This site asks a binder to cover exposed tryptophans and flat, alanine-rich helix faces while accommodating the charged and polar groups around them. The target is a DUF3263 domain-containing protein from Actinomycetes, possibly a single domain of it, and the binder is a 77-residue minibinder. All structures and changes in binding here come from computation, with nothing measured.

Target sequence: MTDLTDRERAILDFEAAWWQQRGAKEDAIRAQFDLSPIRYTQILNRLLDRPEAIAYSPAVVNRLRRISRKAP

Starting binder: SRIRRRAELILRLFEDFVDRVEQGKVHLSPERKRAFIRAARSFIERVERLRGDDPVLRVMIRRARNVLRRFLRAIRQ

Computed backbone of the complex, before any changes:
């Protein structure tokens, strides 16, 4: 089990905030992480499967698992 | 309240980002500059719609406007 990187922790902190508009969230993603929304989503999805992410932010990870895993 | 906590989290993310920009630690493409400006403006507009007479949200709006001003100054080179 490896520790989360600084970026991975920052992504979980970012997801703790409530982003009501998808466009505003995507703008913040590009600004904060210099990532496309598609690449960000790929990283986030892999992060949600890691025990280290649950340990860092259990409420955020559990919420996101319910949301992201409903969409095929 | 949840509105206050949500706004504070976003505001801290913006403040930390602009701190790093001012320190010269962030590469800013034109697209990344525009993205931050849009994100900060959208945040300010959202909090203004929600604030009513809430003095905590009013202070957060002032902080958010200040962080955007700092950003615009930092990229004016």
């Amino acid at each position: 089990m490896t520790d989360l990187t600084d970026r991975e922790r920052a992504i979980l902190d970012f997801e703790a905030a409530w982003w009501q508009q998808r466009g505003a969230k995507e703008d913040a993603i590009r600004a904060q992480f210099d990532l496309s929304p598609i690449r960000y989503t790929q990283i986030l999805n892999r992060l949600l499967d890691r025990p280290e992410a649950i340990a860092y932010s259990p409420a955020v990870v559990n919420r996101l698992r319910r949301i992201s895993r409903k969409a095929p | 309240s949840r509105i206050r906590r949500r706004a504070e989290l976003i505001l801290r993310l913006f403040e930390d980002f602009v701190d790093r920009v001012e320190q010269g630690k962030v590469h800013l493409s034109p697209e990344r500059k525009r993205a931050f400006i849009r994100a900060a403006r959208s945040f300010i507009e959202r909090v203004e719609r929600l604030r009513g007479d809430d003095p905590v949200l009013r202070v957060m709006i002032r902080r958010a406007r200040n962080v955007l001003r700092r950003f615009l100054r930092a990229i004016r080179q």

Binder helix 1 initially lies along the target's F14, A16 and A17 and its loop residues W18 and W19. Helix 2 crosses the target's D27 to D34. Each candidate is built on, and compared with, the best design so far.

If R32K is made, the binder is predicted to bind far worse. In helix 2, R32 hydrogen-bonds to the backbone of the target's A31 and Q32 and rests against A31 and D34. The lysine variant has no reliable pose. Lysine keeps the charge, so the site probably needs arginine's reach and broad hydrogen-bonding head.

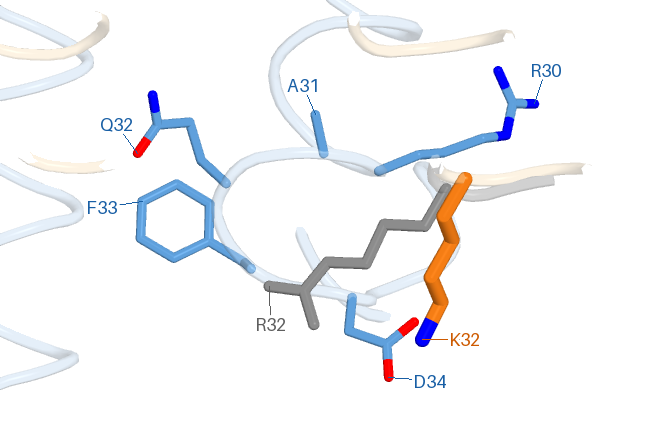
R32K overlaid on the earlier pose near target A31, Q32 and D34, with the old side chain gray, the new one orange and target residues blue. Dashes in these pictures mark polar contacts in a single prediction; the discussion ignores those that don't recur across predictions.

If we introduce R6I/S42Y, we expect much looser binding. In helix 1, I6 keeps arginine's contact with the target's W18 and adds A17. In helix 2, S42 only grazes the target's Q21 and A24, whereas Y42 leans on W19 and A24. Binder L9 loses target A17, but other contacts appear, so the drop has no clear explanation.

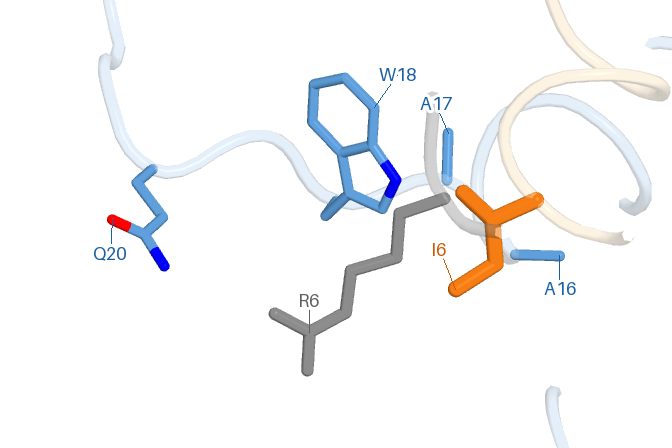
R6I beside target A16, A17, W18 and Q20.

For R32Y/A35Y, predicted binding is far lower. Tyrosine replaces both the backbone-binding arginine and the small helix 2 alanine that sits against the target's D27, and no dependable pose emerges. Either ring could be responsible.

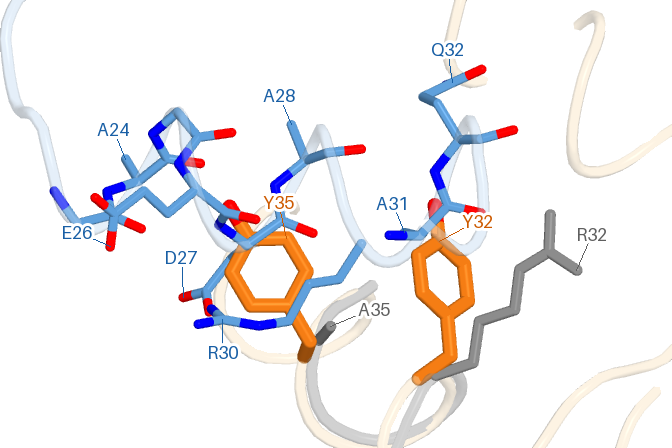
R32Y/A35Y overlaid on the earlier pose near target D27, A31 and Q32.

L9M registers as flat in predicted affinity. Methionine covers the target's A16 and A17 just as leucine does, suggesting that this shallow patch accepts either nonpolar chain. L9 stays.

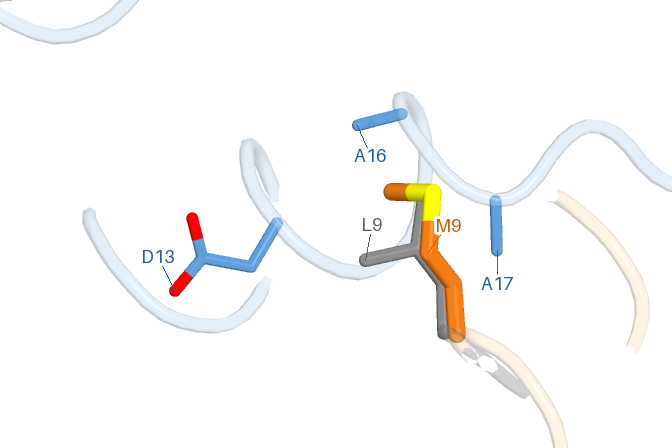
L9M beside target D13, A16 and A17.

The F14W/A35V variant should bind far less tightly than the best design so far. Binder F14, in helix 1, lies against the target's W19, and A35 against its D27. Both swaps add bulk, and the complex can no longer be modelled with confidence. Crowding at either position is plausible.

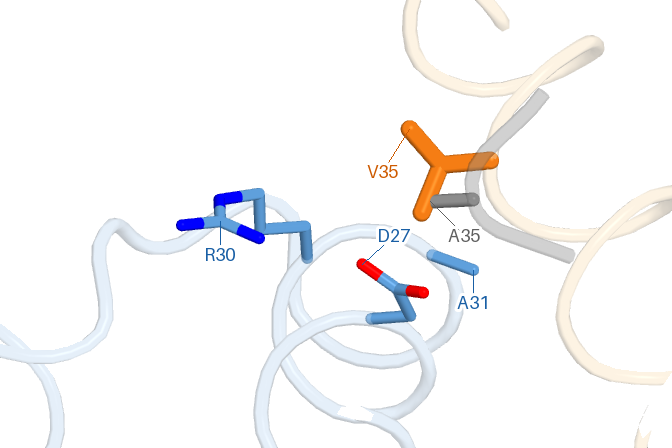
A35V beside target D27, R30 and A31.

With F17W/A39L applied, predicted binding is greatly reduced. Binder F17, in helix 1, covers the target's A31 and Q32, while A39 brings helix 2 close to its D27 and A28. The variant has no trustworthy pose, perhaps because larger side chains hold the helices apart.

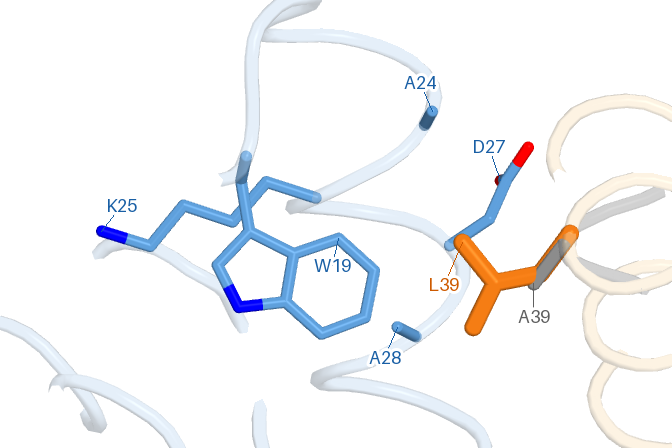
A39L overlaid on the earlier pose near target A24, D27 and A28.

If R6H/R38W is made, the binder is expected to bind much worse. R6 touches the target's W18, and R38, in helix 2, forms a salt bridge with its D27 despite the like charge of target R30 nearby. Tryptophan cannot form that bridge, but with two swaps and no reliable pose, the cause remains open.

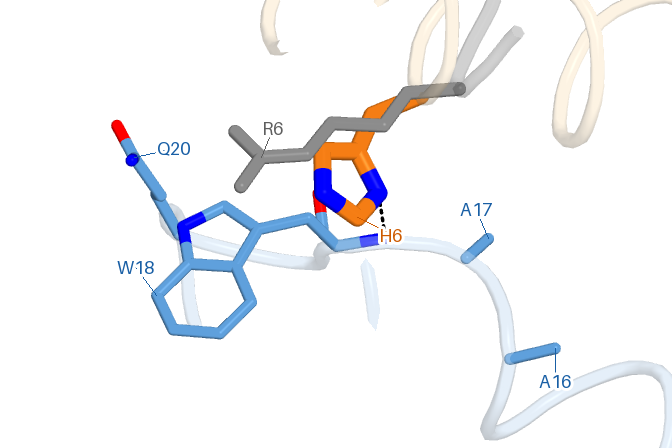
R6H beside target A16, A17, W18 and Q20.

If we introduce L13Q, we expect steady binding. In helix 1, L13 contacts the target's F14 and has a backbone hydrogen bond with its Q32. Glutamine keeps the F14 contact and bonds to the backbone of target D13 instead, while binder R46 gains target W19. The exchange seems about even, and L13 stays.

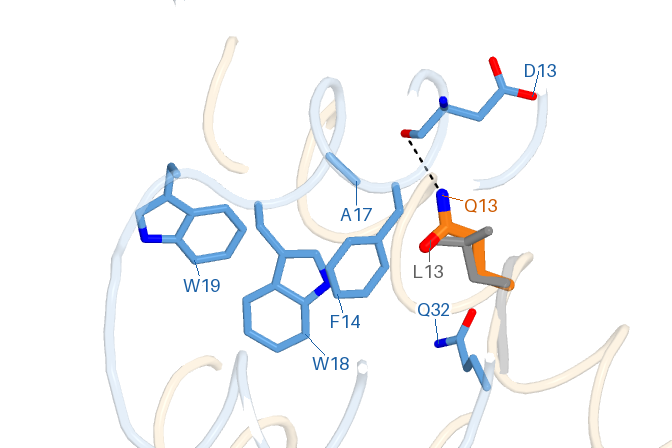
L13Q among target D13, F14, A17 and Q32.

For S42F, predicted binding is lower. Phenylalanine presses against the target's Q21 and A24, which serine only brushes. The added contact brings no benefit, and together with the earlier tyrosine it suggests that a ring fits poorly here.

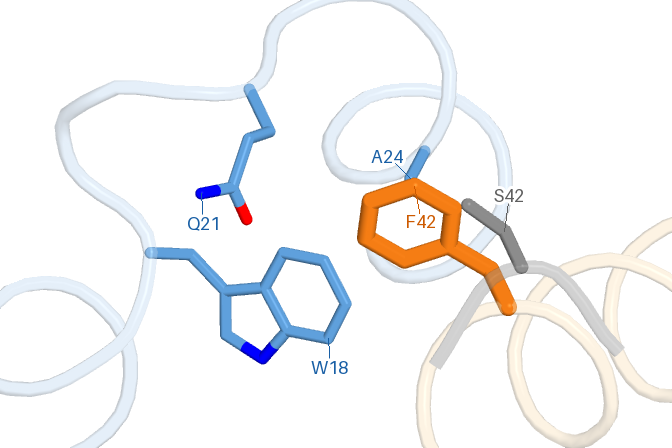
S42F beside target W18, Q21 and A24.

R32W registers as a steep fall in predicted affinity. No convincing pose remains once the arginine that bonds to the backbone of target A31 and Q32 is gone. Like lysine and tyrosine, tryptophan probably cannot reproduce those hydrogen bonds.

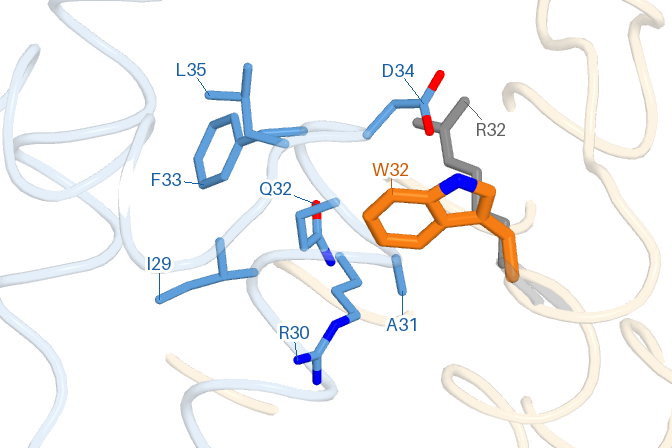
R32W overlaid on the earlier pose near target A31, Q32 and D34.

The A35K variant should bind much less tightly than the best design so far. Lysine might seem a natural partner for the target's D27, which alanine touches, yet the variant has no dependable pose. The space may be too tight, and target R30 could repel the new charge.

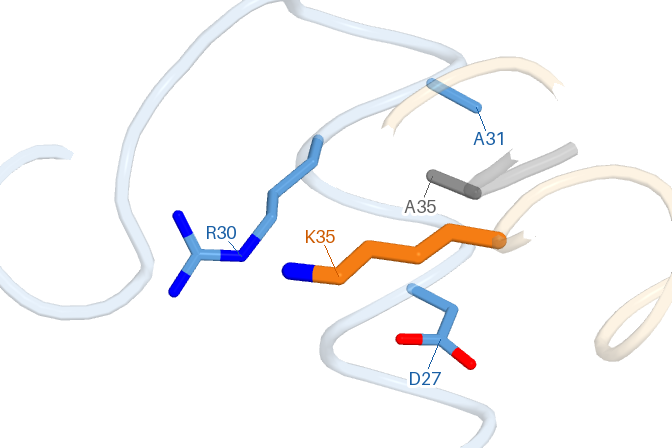
A35K beside target D27, R30 and A31.

With L13K/A35I applied, predicted binding is sharply reduced. The swaps put a charge where leucine meets the target's F14 and a branched chain where alanine meets its D27. The pose becomes uncertain. Either could be at fault, though every enlargement of position 35 has accompanied a large loss.

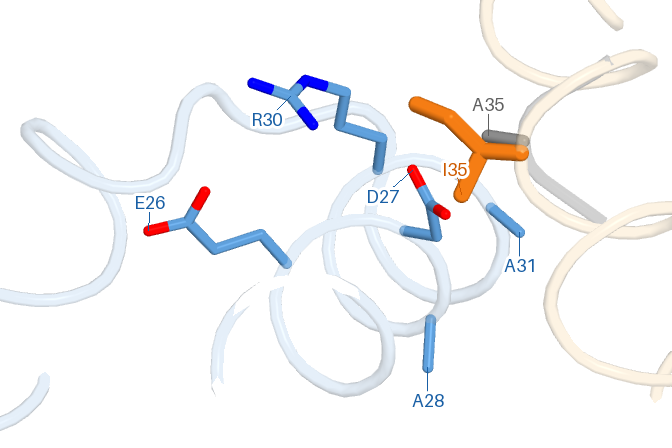
A35I overlaid on the earlier pose near target D27, R30 and A31.

If L13I/S42A is made, the binder is predicted to bind better. Isoleucine keeps the target's F14 and nestles against Q32 in place of the backbone hydrogen bond, while binder I10 loses target A17. A42, like serine, only skims target Q21 and A24. A better fit at 13 or alanine's preference for helices could explain the gain, and both swaps carry forward.

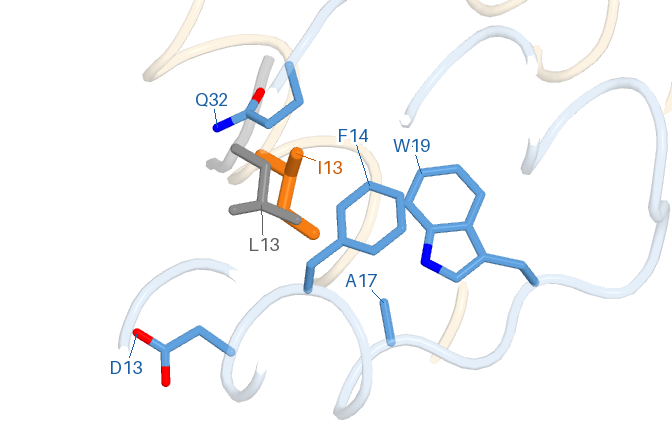
L13I among target F14, A17, W19 and Q32.

If we introduce R6Q, we expect tighter binding. Glutamine retains arginine's contact with the target's W18, adds A17 and hydrogen-bonds to the W18 backbone. Isoleucine reaches the same residues but has no side-chain group for such a bond, so the amide may be what helps. Q6 joins the best design so far.

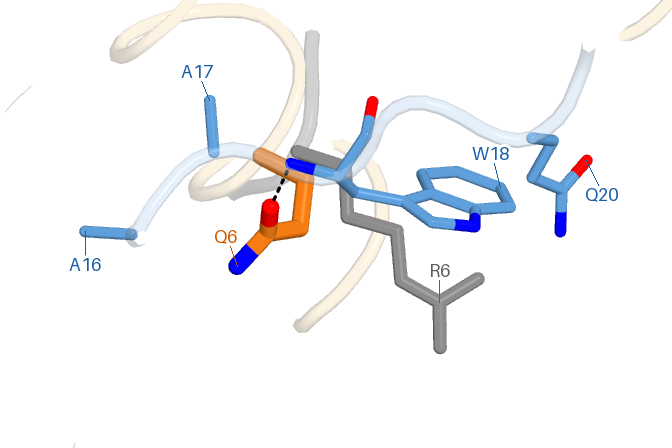
R6Q beside target A16, A17, W18 and Q20.

For H27K/E45A, predicted binding is steady. Binder position 27, in a loop, and position 45, in helix 2, make no lasting contact with the target before or after. That probably explains why the change in charge matters little. Neither swap is kept.

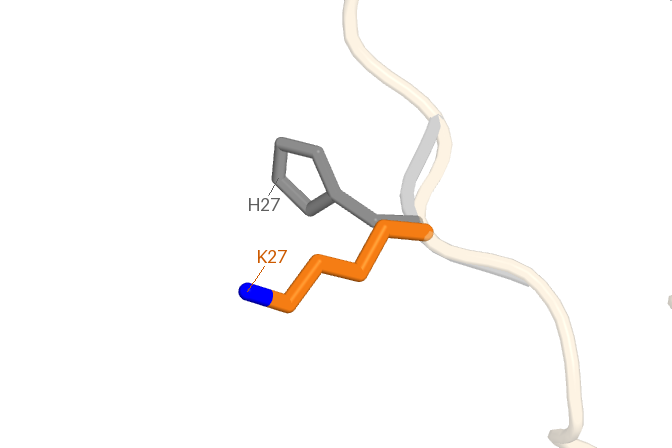
H27K, with no target residue close enough to draw.

F36L registers as a fall in predicted affinity. In helix 2, leucine still touches the target's A31, and binder A35 gains that contact too. However, binder I13 loses target Q32 and binder F14 loses target W19. The phenylalanine ring may therefore help position helix 1.

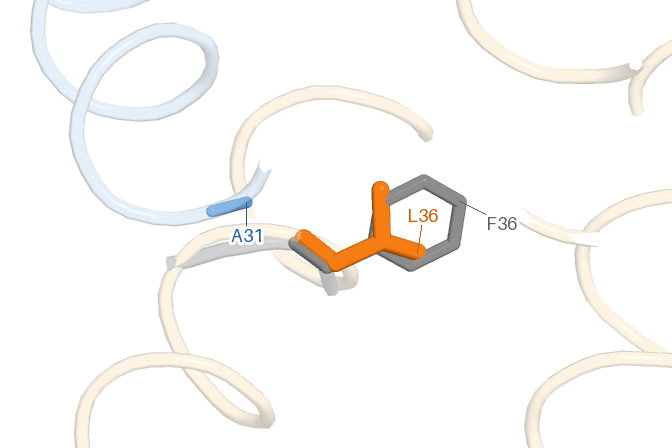
F36L beside target A31.

The F14M/A35G variant should bind far less tightly than the best design so far. Methionine loses phenylalanine's hold on the target's W19, and glycine only grazes the D27 that alanine rests on. Binder F36 also loses target A31, and added contacts with target R30 and Q20 do not compensate. Both the missing ring and glycine's flexibility could contribute.

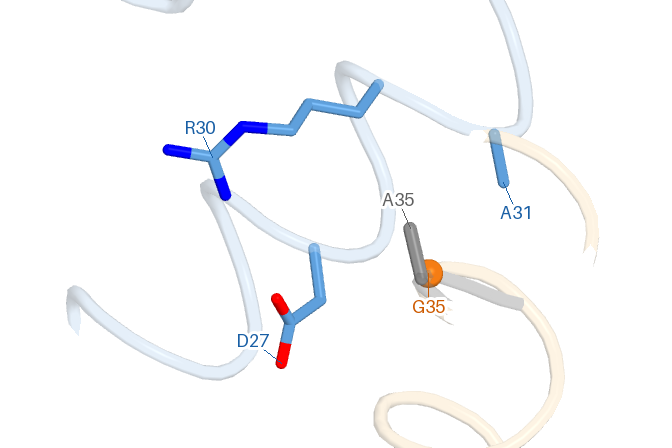
A35G beside target D27, R30 and A31.

With I10A/R46G applied, predicted binding is enhanced. In helix 1, A10 still meets the target's W19, while in helix 2, G46 gives up arginine's hydrogen bond to target Q20. Binder I3 gains target W18, L9 gains A16, and Q6 now bonds to W18 backbone to backbone, replacing its side-chain bond. Less bulk may let the target's loop settle closer. Neither swap is tested alone, and both carry forward.

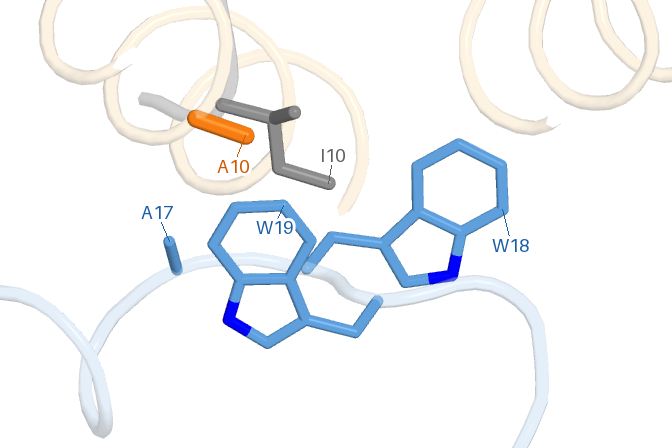
I10A beside target A17, W18 and W19.

If I13L/F17V is made, the binder is predicted to bind worse. Leucine keeps the target's F14, adds W19 and again trades close contact with Q32 for a backbone hydrogen bond. Valine loses target A31 and scarcely reaches Q32, both of which phenylalanine covers. That lost cover is a likely cause, although the swaps cannot be separated. Neither is kept.

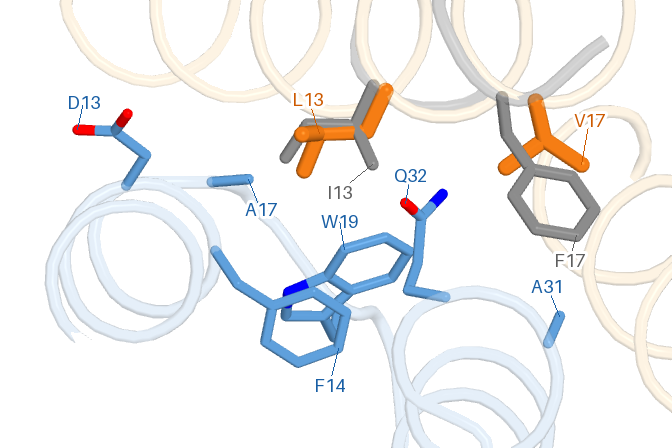
I13L/F17V among target F14, W19, A31 and Q32.

The best design overall is R6Q/I10A/L13I/S42A/R46G. It has a confidently modelled interface and is predicted to bind far better than the starting binder.

Final binder: SRIRRQAELALRIFEDFVDRVEQGKVHLSPERKRAFIRAARAFIEGVERLRGDDPVLRVMIRRARNVLRRFLRAIRQ

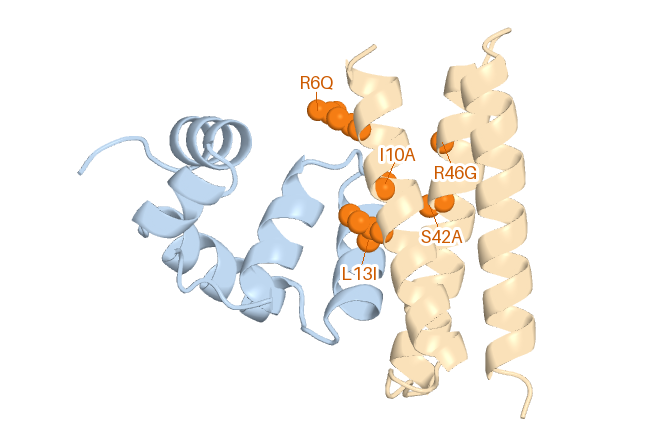
The final complex, with the target pale blue, the binder pale orange and side chains that differ from the start as orange spheres.

Along the target's D27 to D34, the predictions favor arginine at binder position 32 to hydrogen-bond with the backbone, and phenylalanine at 36 against A31. Alanine at 35 suits the close approach to D27, since every candidate with a larger or smaller residue there fares far worse. F17, A39 and the salt-bridging R38 also look worth keeping, though each is changed only in a paired swap.

Around the target's W18 and W19, the predictions favor glutamine at binder position 6 and nonpolar cover from I3, F14, F43 and L50. Leucine or methionine serves at 9. Alanine at 10 with glycine at 46, and isoleucine at 13 with alanine at 42, are supported as pairs. They argue against replacing R32, even with lysine, putting lysine at 35, shrinking F36 to leucine or adding a ring at 42.